The target was a DUF922 domain-containing protein from Gelidibacter.

Target sequence: MISKLIFVLTLILSGPSINEDVLEWQENVQLKWSDFKGQPKDLGDIVAITSSGISFRFSIKENNHTVTGFDTQVKAHFYPKRSWVHKKKASDHILAHEQLHFDITELYVRKFKKEIIHLDISKNIKRDLNNTYERINKDMSAMQKTYDTETNYSRNVIAQSAWKKKIDDALTIYSDYKNINK

Starting binder sequence: MIEKRIRTGGDVYIVYEFPFFFTVDFSLAPSASGISKKEKKRIEKAKEEMQEEFRAEMEEEFRKEAE

Computed backbone of the complex, before any changes:
Amino acid sequence: MISKLIFVLTLILSGPSINEDVLEWQENVQLKWSDFKGQPKDLGDIVAITSSGISFRFSIKENNHTVTGFDTQVKAHFYPKRSWVHKKKASDHILAHEQLHFDITELYVRKFKKEIIHLDISKNIKRDLNNTYERINKDMSAMQKTYDTETNYSRNVIAQSAWKKKIDDALTIYSDYKNINK
Amino acid sequence: MIEKRIRTGGDVYIVYEFPFFFTVDFSLAPSASGISKKEKKRIEKAKEEMQEEFRAEMEEEFRKEAE
């Protein structure tokens, strides 16, 4: 079933867009160092940087000045040109650390989608969507920081293994909210 | 935030695209040592600078697209 809202979202995707390559998070697809295309910076012991975020678009259907529906598109994006690695210092362990940063972004996409289904169709839907998006990003940023603090930026191997299990389990708990049709 | 309006029959579709929220996150070289207070401050400052640069670039791109 294709609604007018889905058709409208397709029109947005076909119009002018900001042209920067992105990678969408996908089940069973892992980042590779070749995806880290940014120019490395000399920042002491930093080996790699991951830039990722939540892409959010929505549409609101109105009839006779009344909100009658809404639809959303939420995706986890990795930004190759904003991510880099010092290849001479790279390792599989560090790549796994960066992959988990991206997995955390996907987890918060799923948490956001879960919260969206509980929003009321009302005249306040724009505000409610905006507020939810901001809170989700605040919570994601907090978990990303906690992950780095607890793993000492990959240096604590045991903590990183524990985080890997924790995030994999959480993604499974939220599997009903993954993006479909990949 | 970009707002576009599309009319079809008696329906109006109002479409929004948000500015990007994102994180910039780091890995460090292997070390037996803990991270010093000074090193942690340097890392957090570098993170903030890169996030602001990215945010500023995206806001400029959104501004151009809205015109």
């Amino acid at each position: 079933m294709i609604s007018k809202l889905i058709f409208v979202l397709t029109l947005i995707l076909s119009g002018p867009s900001i042209n920067e390559d992105v990678l969408e998070w996908q089940e069973n697809v892992q980042l590779k160092w070749s995806d880290f295309k940014g120019q490395p910076k000399d920042l002491g012991d930093i080996v790699a940087i991951t830039s990722s975020g939540i892409s959010f678009r929505f549409s609101i259907k109105e009839n006779n000045h009344t909100v009658t529906g809404f639809d959303t598109q939420v995706k986890a994006h990795f930004y190759p040109k904003r991510s880099w690695v010092h290849k001479k210092k790279a390792s599989d362990h560090i790549l796994a650390h960066e992959q988990l940063h991206f997995d955390i972004t996907e987890l918060y996409v799923r948490k956001f989608k879960k919260e969206i289904i509980h929003l009321d169709i009302s005249k306040n839907i724009k505000r409610d969507l905006n507020n939810t998006y901001e809170r989700i990003n605040k919570d994601m940023s907090a978990m990303q920081k906690t992950y780095d603090t607890e793993t000492n930026y990959s240096r604590n191997v045991i903590a990183q293994s524990a985080w890997k299990k924790k995030i994999d389990d959480a993604l499974t708990i939220y599997s009903d909210y993954k993006n479909i049709n990949k | 935030m970009i707002e576009k309006r599309i009319r079809t029959g008696g329906d109006v579709y109002i479409v929004y695209e948000f500015p990007f929220f994102f994180t910039v996150d780091f890995s460090l070289a292997p070390s037996a040592s803990g991270i010093s207070k000074k090193e942690k401050k340097r890392i957090e400052k570098a993170k903030e600078e890169m996030q602001e640069e990215f945010r500023a670039e995206m806001e400029e791109e959104f501004r151009k697209e809205a015109e």

All structures and outcomes below were computed from models of the binding interface, and none was measured.

## Round 1: F18I, D25N, F26L

With F18I, D25N and F26L, the binder's predicted affinity for the target rose, and all three edits were carried forward. Binder N25, in the third strand, still lay against target H101 and Q144 but no longer placed a negative charge near target D148, which plausibly relieved a repulsion. Binder L26 kept target I46 and I49 and added Y153. In the second strand, binder I18 stayed on the target's aromatic F56, F58 and Y133 but left N130. No edit could be credited individually.

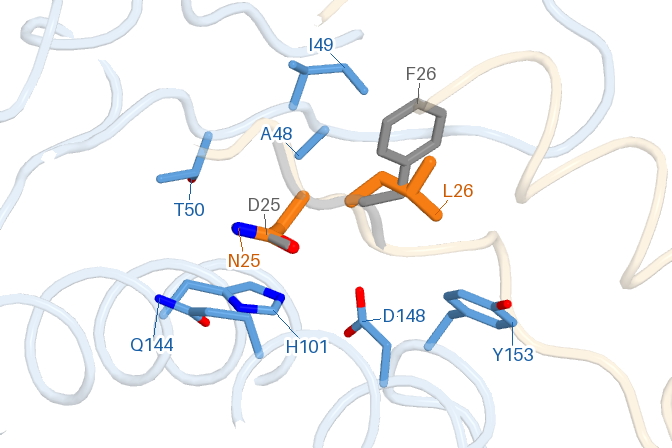
F26L and D25N near target I49, H101, D148 and Y153, with old side chains gray, new ones orange and target residues blue. Only one of the repeated predictions is pictured each time, with dashes for its possible hydrogen bonds; the text counts only contacts that most of the models share.

## Round 2: F20W, L26D, F62Y

According to the prediction, the F20W/L26D/F62Y variant bound the target worse than the running best. Binder D26 lost target I49 and brought an acid close to target D148, probably a poor exchange for a hydrophobic side chain. Binder loop residue 20 lost target I18, while Y62 in the binder's helix gained a hydrogen bond to target S17.

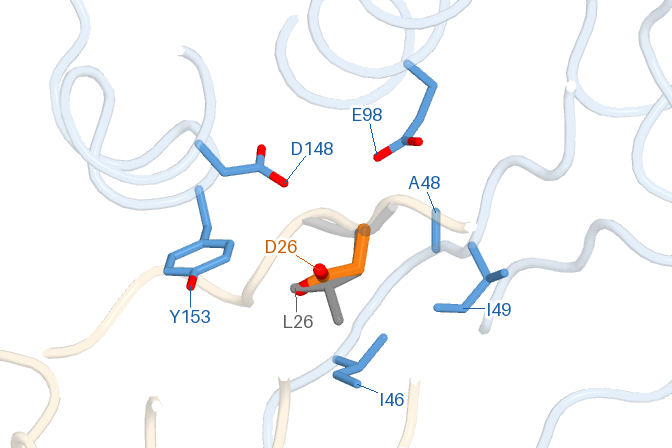
L26D among target I46, I49, D148 and Y153.

## Round 3: E61M

The E61M variant's modelled affinity was higher than that of the running best, and the edit was kept. The glutamate, late in the binder's helix, had only grazed target N19, whereas methionine rested against target I18, a likely better match for a nonpolar side chain. Elsewhere, binder I6 gained target T10 and binder Y13 gained target I6 and F7, although binder E17 lost its salt bridge to target R57.

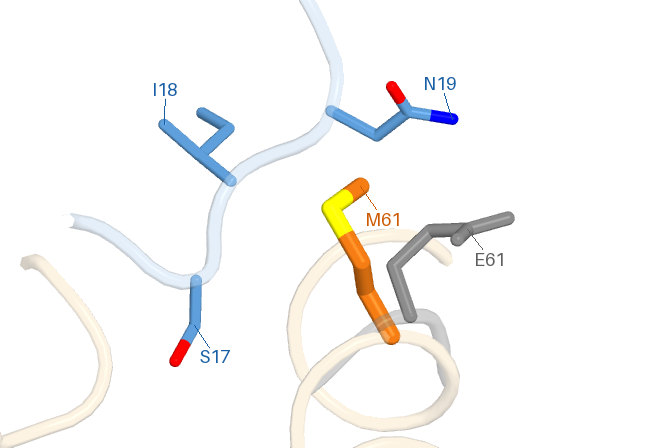
E61M beside target S17, I18 and N19.

## Round 4: D11E, I18V, V24L

With D11E, I18V and V24L, predicted affinity fell. Binder E11 preserved the salt bridge to target K61, but both it and the backbone of binder G10 lost hydrogen bonds to target N63, perhaps because the longer acid fitted the start of the strand less well. Binder V18 kept the same aromatic partners, and binder L24 added target S51 to its contact with I49.

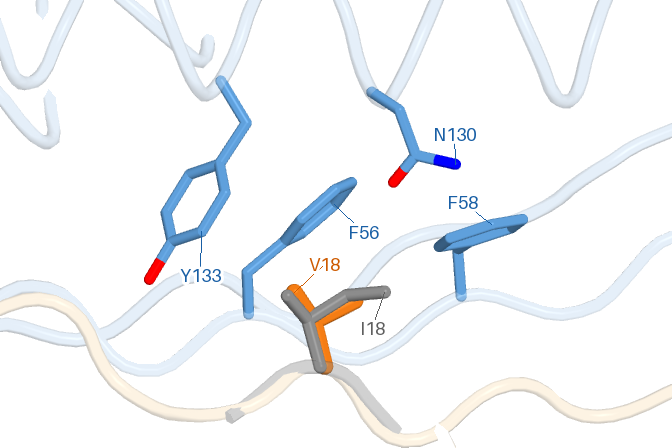
I18V beside target F56, F58 and Y133.

## Round 5: F21V, E53A

The F21V/E53A variant was predicted to bind no differently from the running best and was not adopted. Valine in the binder's loop touched target Y133 and N137, but lacked the contact with target M140 and the backbone hydrogen bonds to I54 and Y133. Alanine in the helix removed a salt bridge to target K41. New contacts, including binder M58 against target I18, may have offset these losses.

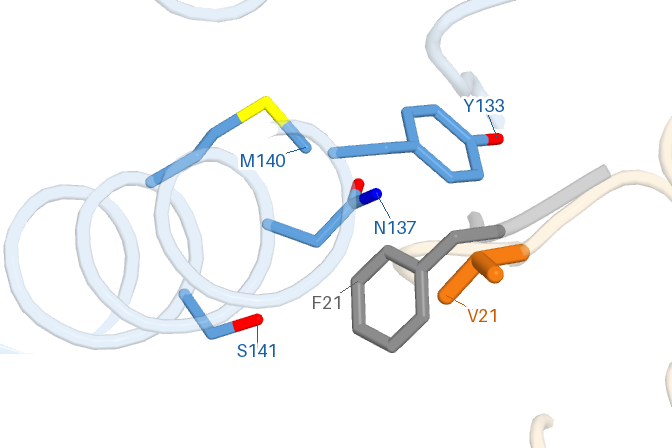
F21V near target Y133, N137 and M140.

## Round 6: I2V, F21H, E48K

Compared with the running best, the I2V/F21H/E48K variant had lower computed affinity. Binder H21 made the same contacts as valine had, and neither V2 nor K48 of the binder engaged the target steadily. The edited sites therefore did not explain the decline, though binder I6 and Y13 lost their hold on target I6, F7 and T10.

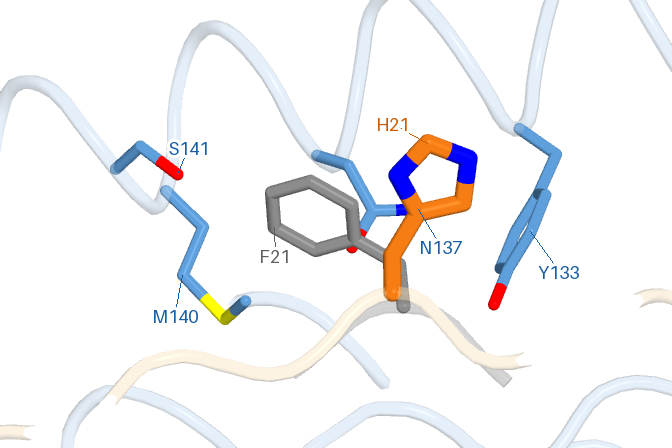
F21H near target Y133, N137 and M140.

## Round 7: I18Q, N25S, L26Y

With I18Q, N25S and L26Y, predicted affinity fell sharply. Binder Q18 gained a hydrogen bond to target N130 but left F58, and binder S25 gained one to target H101 but left Q144. Binder Y26 kept leucine's packing partners without the backbone hydrogen bond to target H97. A polar amide on an aromatic patch, or extra bulk at binder position 26, may have outweighed the new bonds.

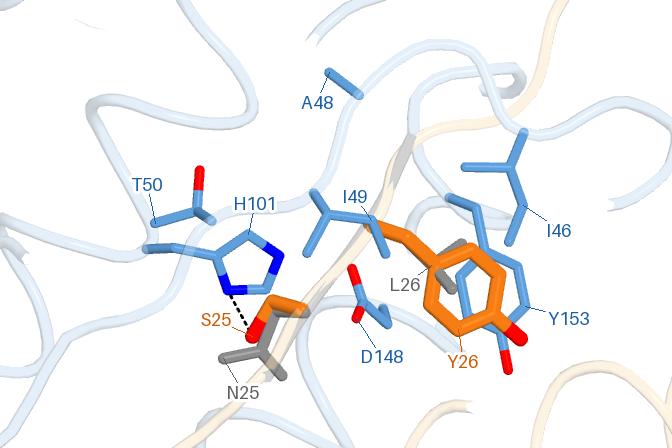
L26Y and N25S among target I46, I49, H101 and Y153.

## Round 8: Y16L

According to the prediction, the Y16L variant bound worse than the running best. Tyrosine in the binder's second strand had spanned target F58, I60 and K126. Leucine maintained the backbone pairing with target F58 but no longer reached I60, suggesting that the ring covered this surface better. Binder I6 and Y13 again lost contacts, while binder E3 gained a salt bridge to target K126.

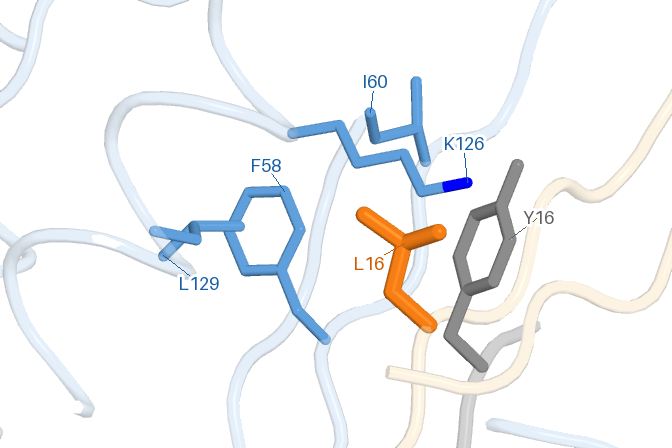
Y16L beside target F58, I60, K126 and L129.

## Round 9: N25Y

The N25Y variant's modelled affinity was far lower than that of the running best. Tyrosine retained the asparagine's contacts and even added packing against target T50. Nearby, however, binder F21 lost target M140 and its backbone pairing with I54, and binder T23 lost target S141. The ring was probably too large for this site and displaced the preceding stretch of the binder.

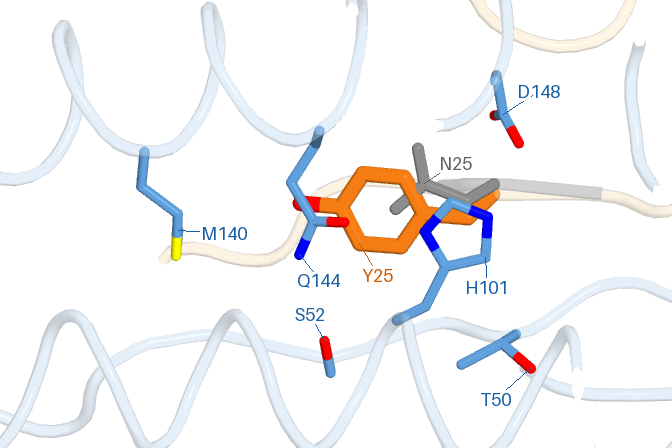
N25Y among target T50, H101, M140 and Q144.

## Round 10: Y16L, K40L, E65K

With Y16L, K40L and E65K, the binder's expected affinity dropped. Binder L16 once more failed to reach target I60. In the binder's helix, L40 settled against target Y153, and K65 hydrogen-bonded to the backbone of target P16 and S17. These additions apparently did not compensate for Y16L, which had been unfavorable alone.

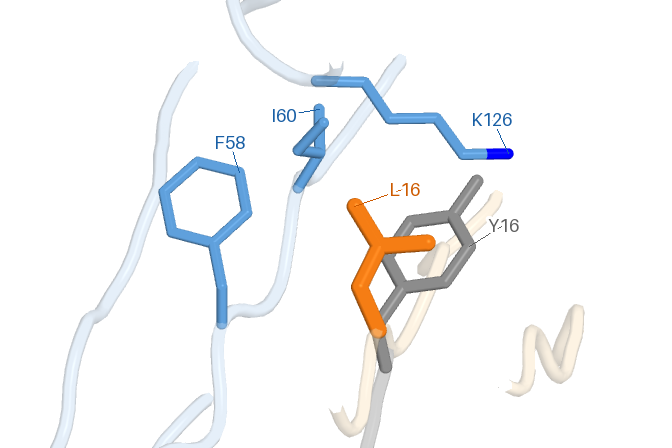
Y16L beside target F58, I60 and K126.

## Round 11: T8I, A29K

The T8I/A29K variant was predicted to bind better than the running best, and both edits were retained. Binder position 29, in the loop after the third strand, already made backbone hydrogen bonds to target D45 and R155. Lysine preserved them and added packing and a salt bridge with target D45, whereas binder I8 only brushed target I6 and T10. Charge pairing was the likelier explanation, but neither edit was tested alone.

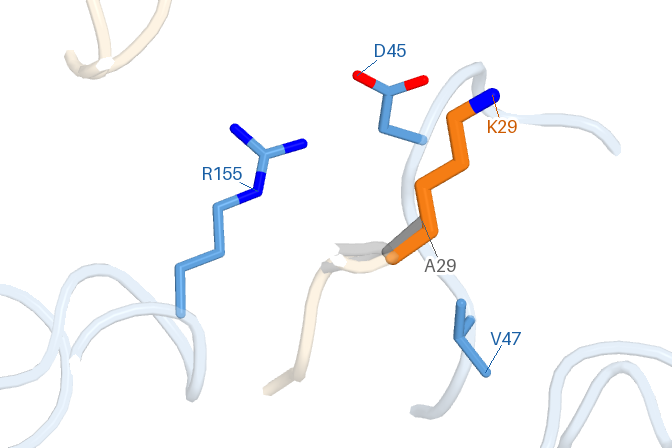
A29K near target D45, V47 and R155.

## Round 12: I6V, V15I

The I6V/V15I variant's computed affinity was about the same as that of the running best, which stayed in place. The shorter binder V6, in the first strand, lost target T10. Binder I15, in the second, kept target T10 but lost S14 and S59. These contacts seemed to contribute little.

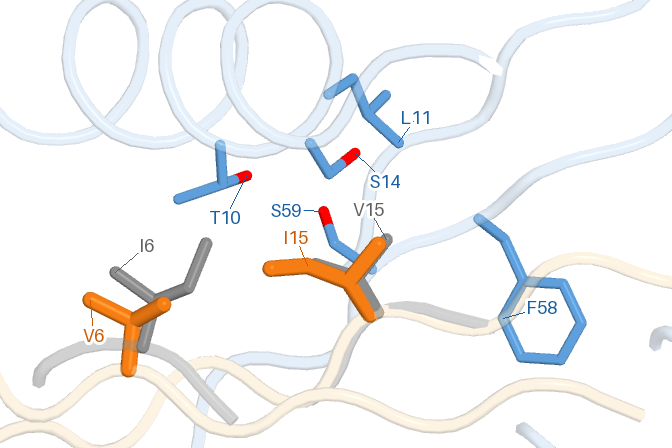
V15I and I6V near target T10, S14 and S59.

## Round 13: F20P, T23Q, G34K

With F20P, T23Q and G34K, predicted affinity rose, and the variant became the running best. Binder Q23 kept its strand pairing with target S52, reached M140 and added a hydrogen bond to S141, consistent with a longer polar side chain suiting this target helix. In the binder's loops, P20 only skimmed target Y79, where phenylalanine had packed, and K34 lightly touched target N152. The share of each edit remained unresolved.

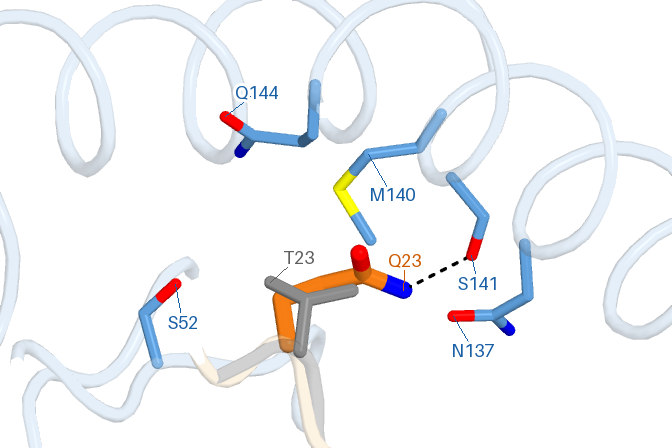
T23Q beside target S52, M140 and S141.

## Round 14: Y16N, E17D, E65A

According to the prediction, the Y16N/E17D/E65A variant bound much like the running best, and it was not kept. Binder N16 held target F58 but lost I60 and K126, and binder A65 drew back from target S17. New salt bridges, from binder D17 to target R57 and from binder E3 to target K126, may have compensated. Similar bridges had not rescued the Y16L variants, however, so the contacts did not fully explain this tolerance.

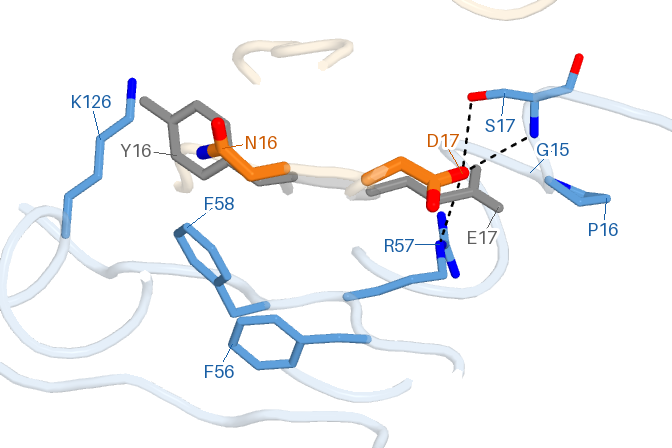
E17D and Y16N near target S17, R57, F58 and K126.

## Round 15: V12L, F22I, E65A

Modelled affinity for the V12L/F22I/E65A variant roughly matched that of the running best, and the edits were set aside. Binder position 12 paired with target E62 through its backbone, which leucine could equally supply. Binder I22, in the loop, kept target Y79 and exchanged R82 for S52. Binder A65 lost target S17 with no evident net cost.

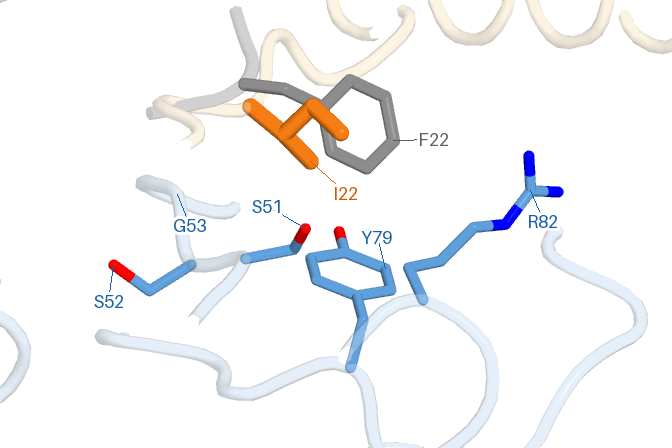
F22I beside target S52, Y79 and R82.

## Round 16: V12L, F21K

With V12L and F21K, predicted affinity stayed about where it was, and neither edit was carried forward. Binder L12 again kept its backbone pairing. Binder K21 lay against target Y133 and N137, as phenylalanine had, and added a salt bridge to target E134. The charge pair may simply have made up for the missing ring.

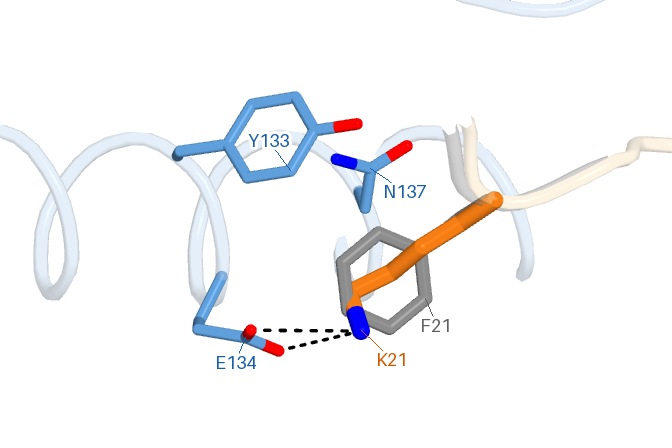
F21K beside target Y133, E134 and N137.

## Round 17: D11W, S27I, E57K

The D11W/S27I/E57K variant was predicted to bind far worse than the running best. Binder W11 touched target K61 and N63 without the former salt bridge and hydrogen bond. Binder I27 kept its strand pairing but replaced the hydrogen bonds to target E98 with packing, possibly covering that acid without a polar partner. Binder K57 lost the helix's salt bridge to target R82. Each edit removed a polar interaction, so any could have contributed.

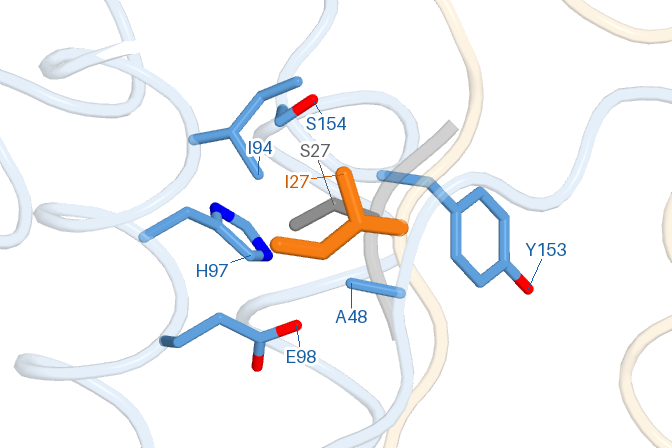
S27I among target A48, I94, H97 and E98.

## The final design

The best design came from round 13 and carried T8I, F18I, F20P, T23Q, D25N, F26L, A29K, G34K and E61M. It was predicted to bind far better than the starting design, with a confidently modelled interface.

Final binder sequence: MIEKRIRIGGDVYIVYEIPPFFQVNLSLKPSASKISKKEKKRIEKAKEEMQEEFRAEMEEMFRKEAE

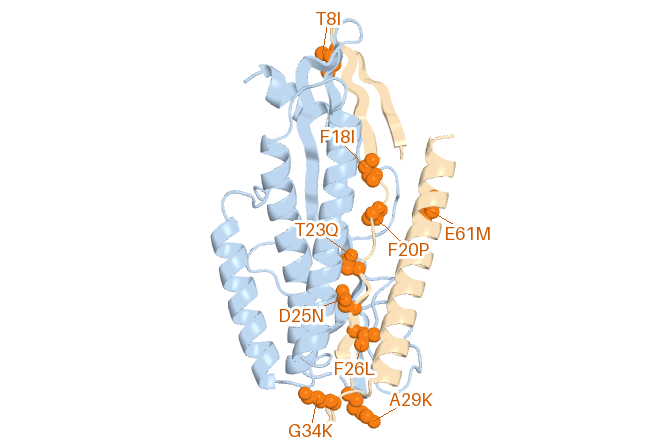
The final complex, with the target pale blue, the binder pale orange and side chains that differ from the start as orange spheres.

## What the predictions favored

The predictions favored a binder that paired its backbone with two target strands, using positions 12 to 18 along target F56 to E62 and positions 23 to 27 along target V47 to S52. On that frame, the preferred side chains were hydrophobic at binder 18 and 26, where isoleucine met target F56, F58 and Y133 and leucine met target I46, I49 and Y153. Single edits supported methionine at binder 61, against target I18, and tyrosine over leucine at binder 16.

Polar sites favored matched partners: binder N25 by target H101 and Q144, binder Q23 at target S141, and binder S27 at target E98. Binder D11, K29 and E57 complemented the charges of target K61, D45 and R82, respectively. Most of these preferences were inferred from combined edits. Binder positions 6, 12, 15, 22 and 65 tolerated some change, and position 21 accepted valine or lysine.

The clearest thing to avoid was a bulky ring at binder 25. The predictions also disfavored designs that placed an acid near target D148, put a polar residue at binder 18, or traded established hydrogen bonds and salt bridges for hydrophobic bulk.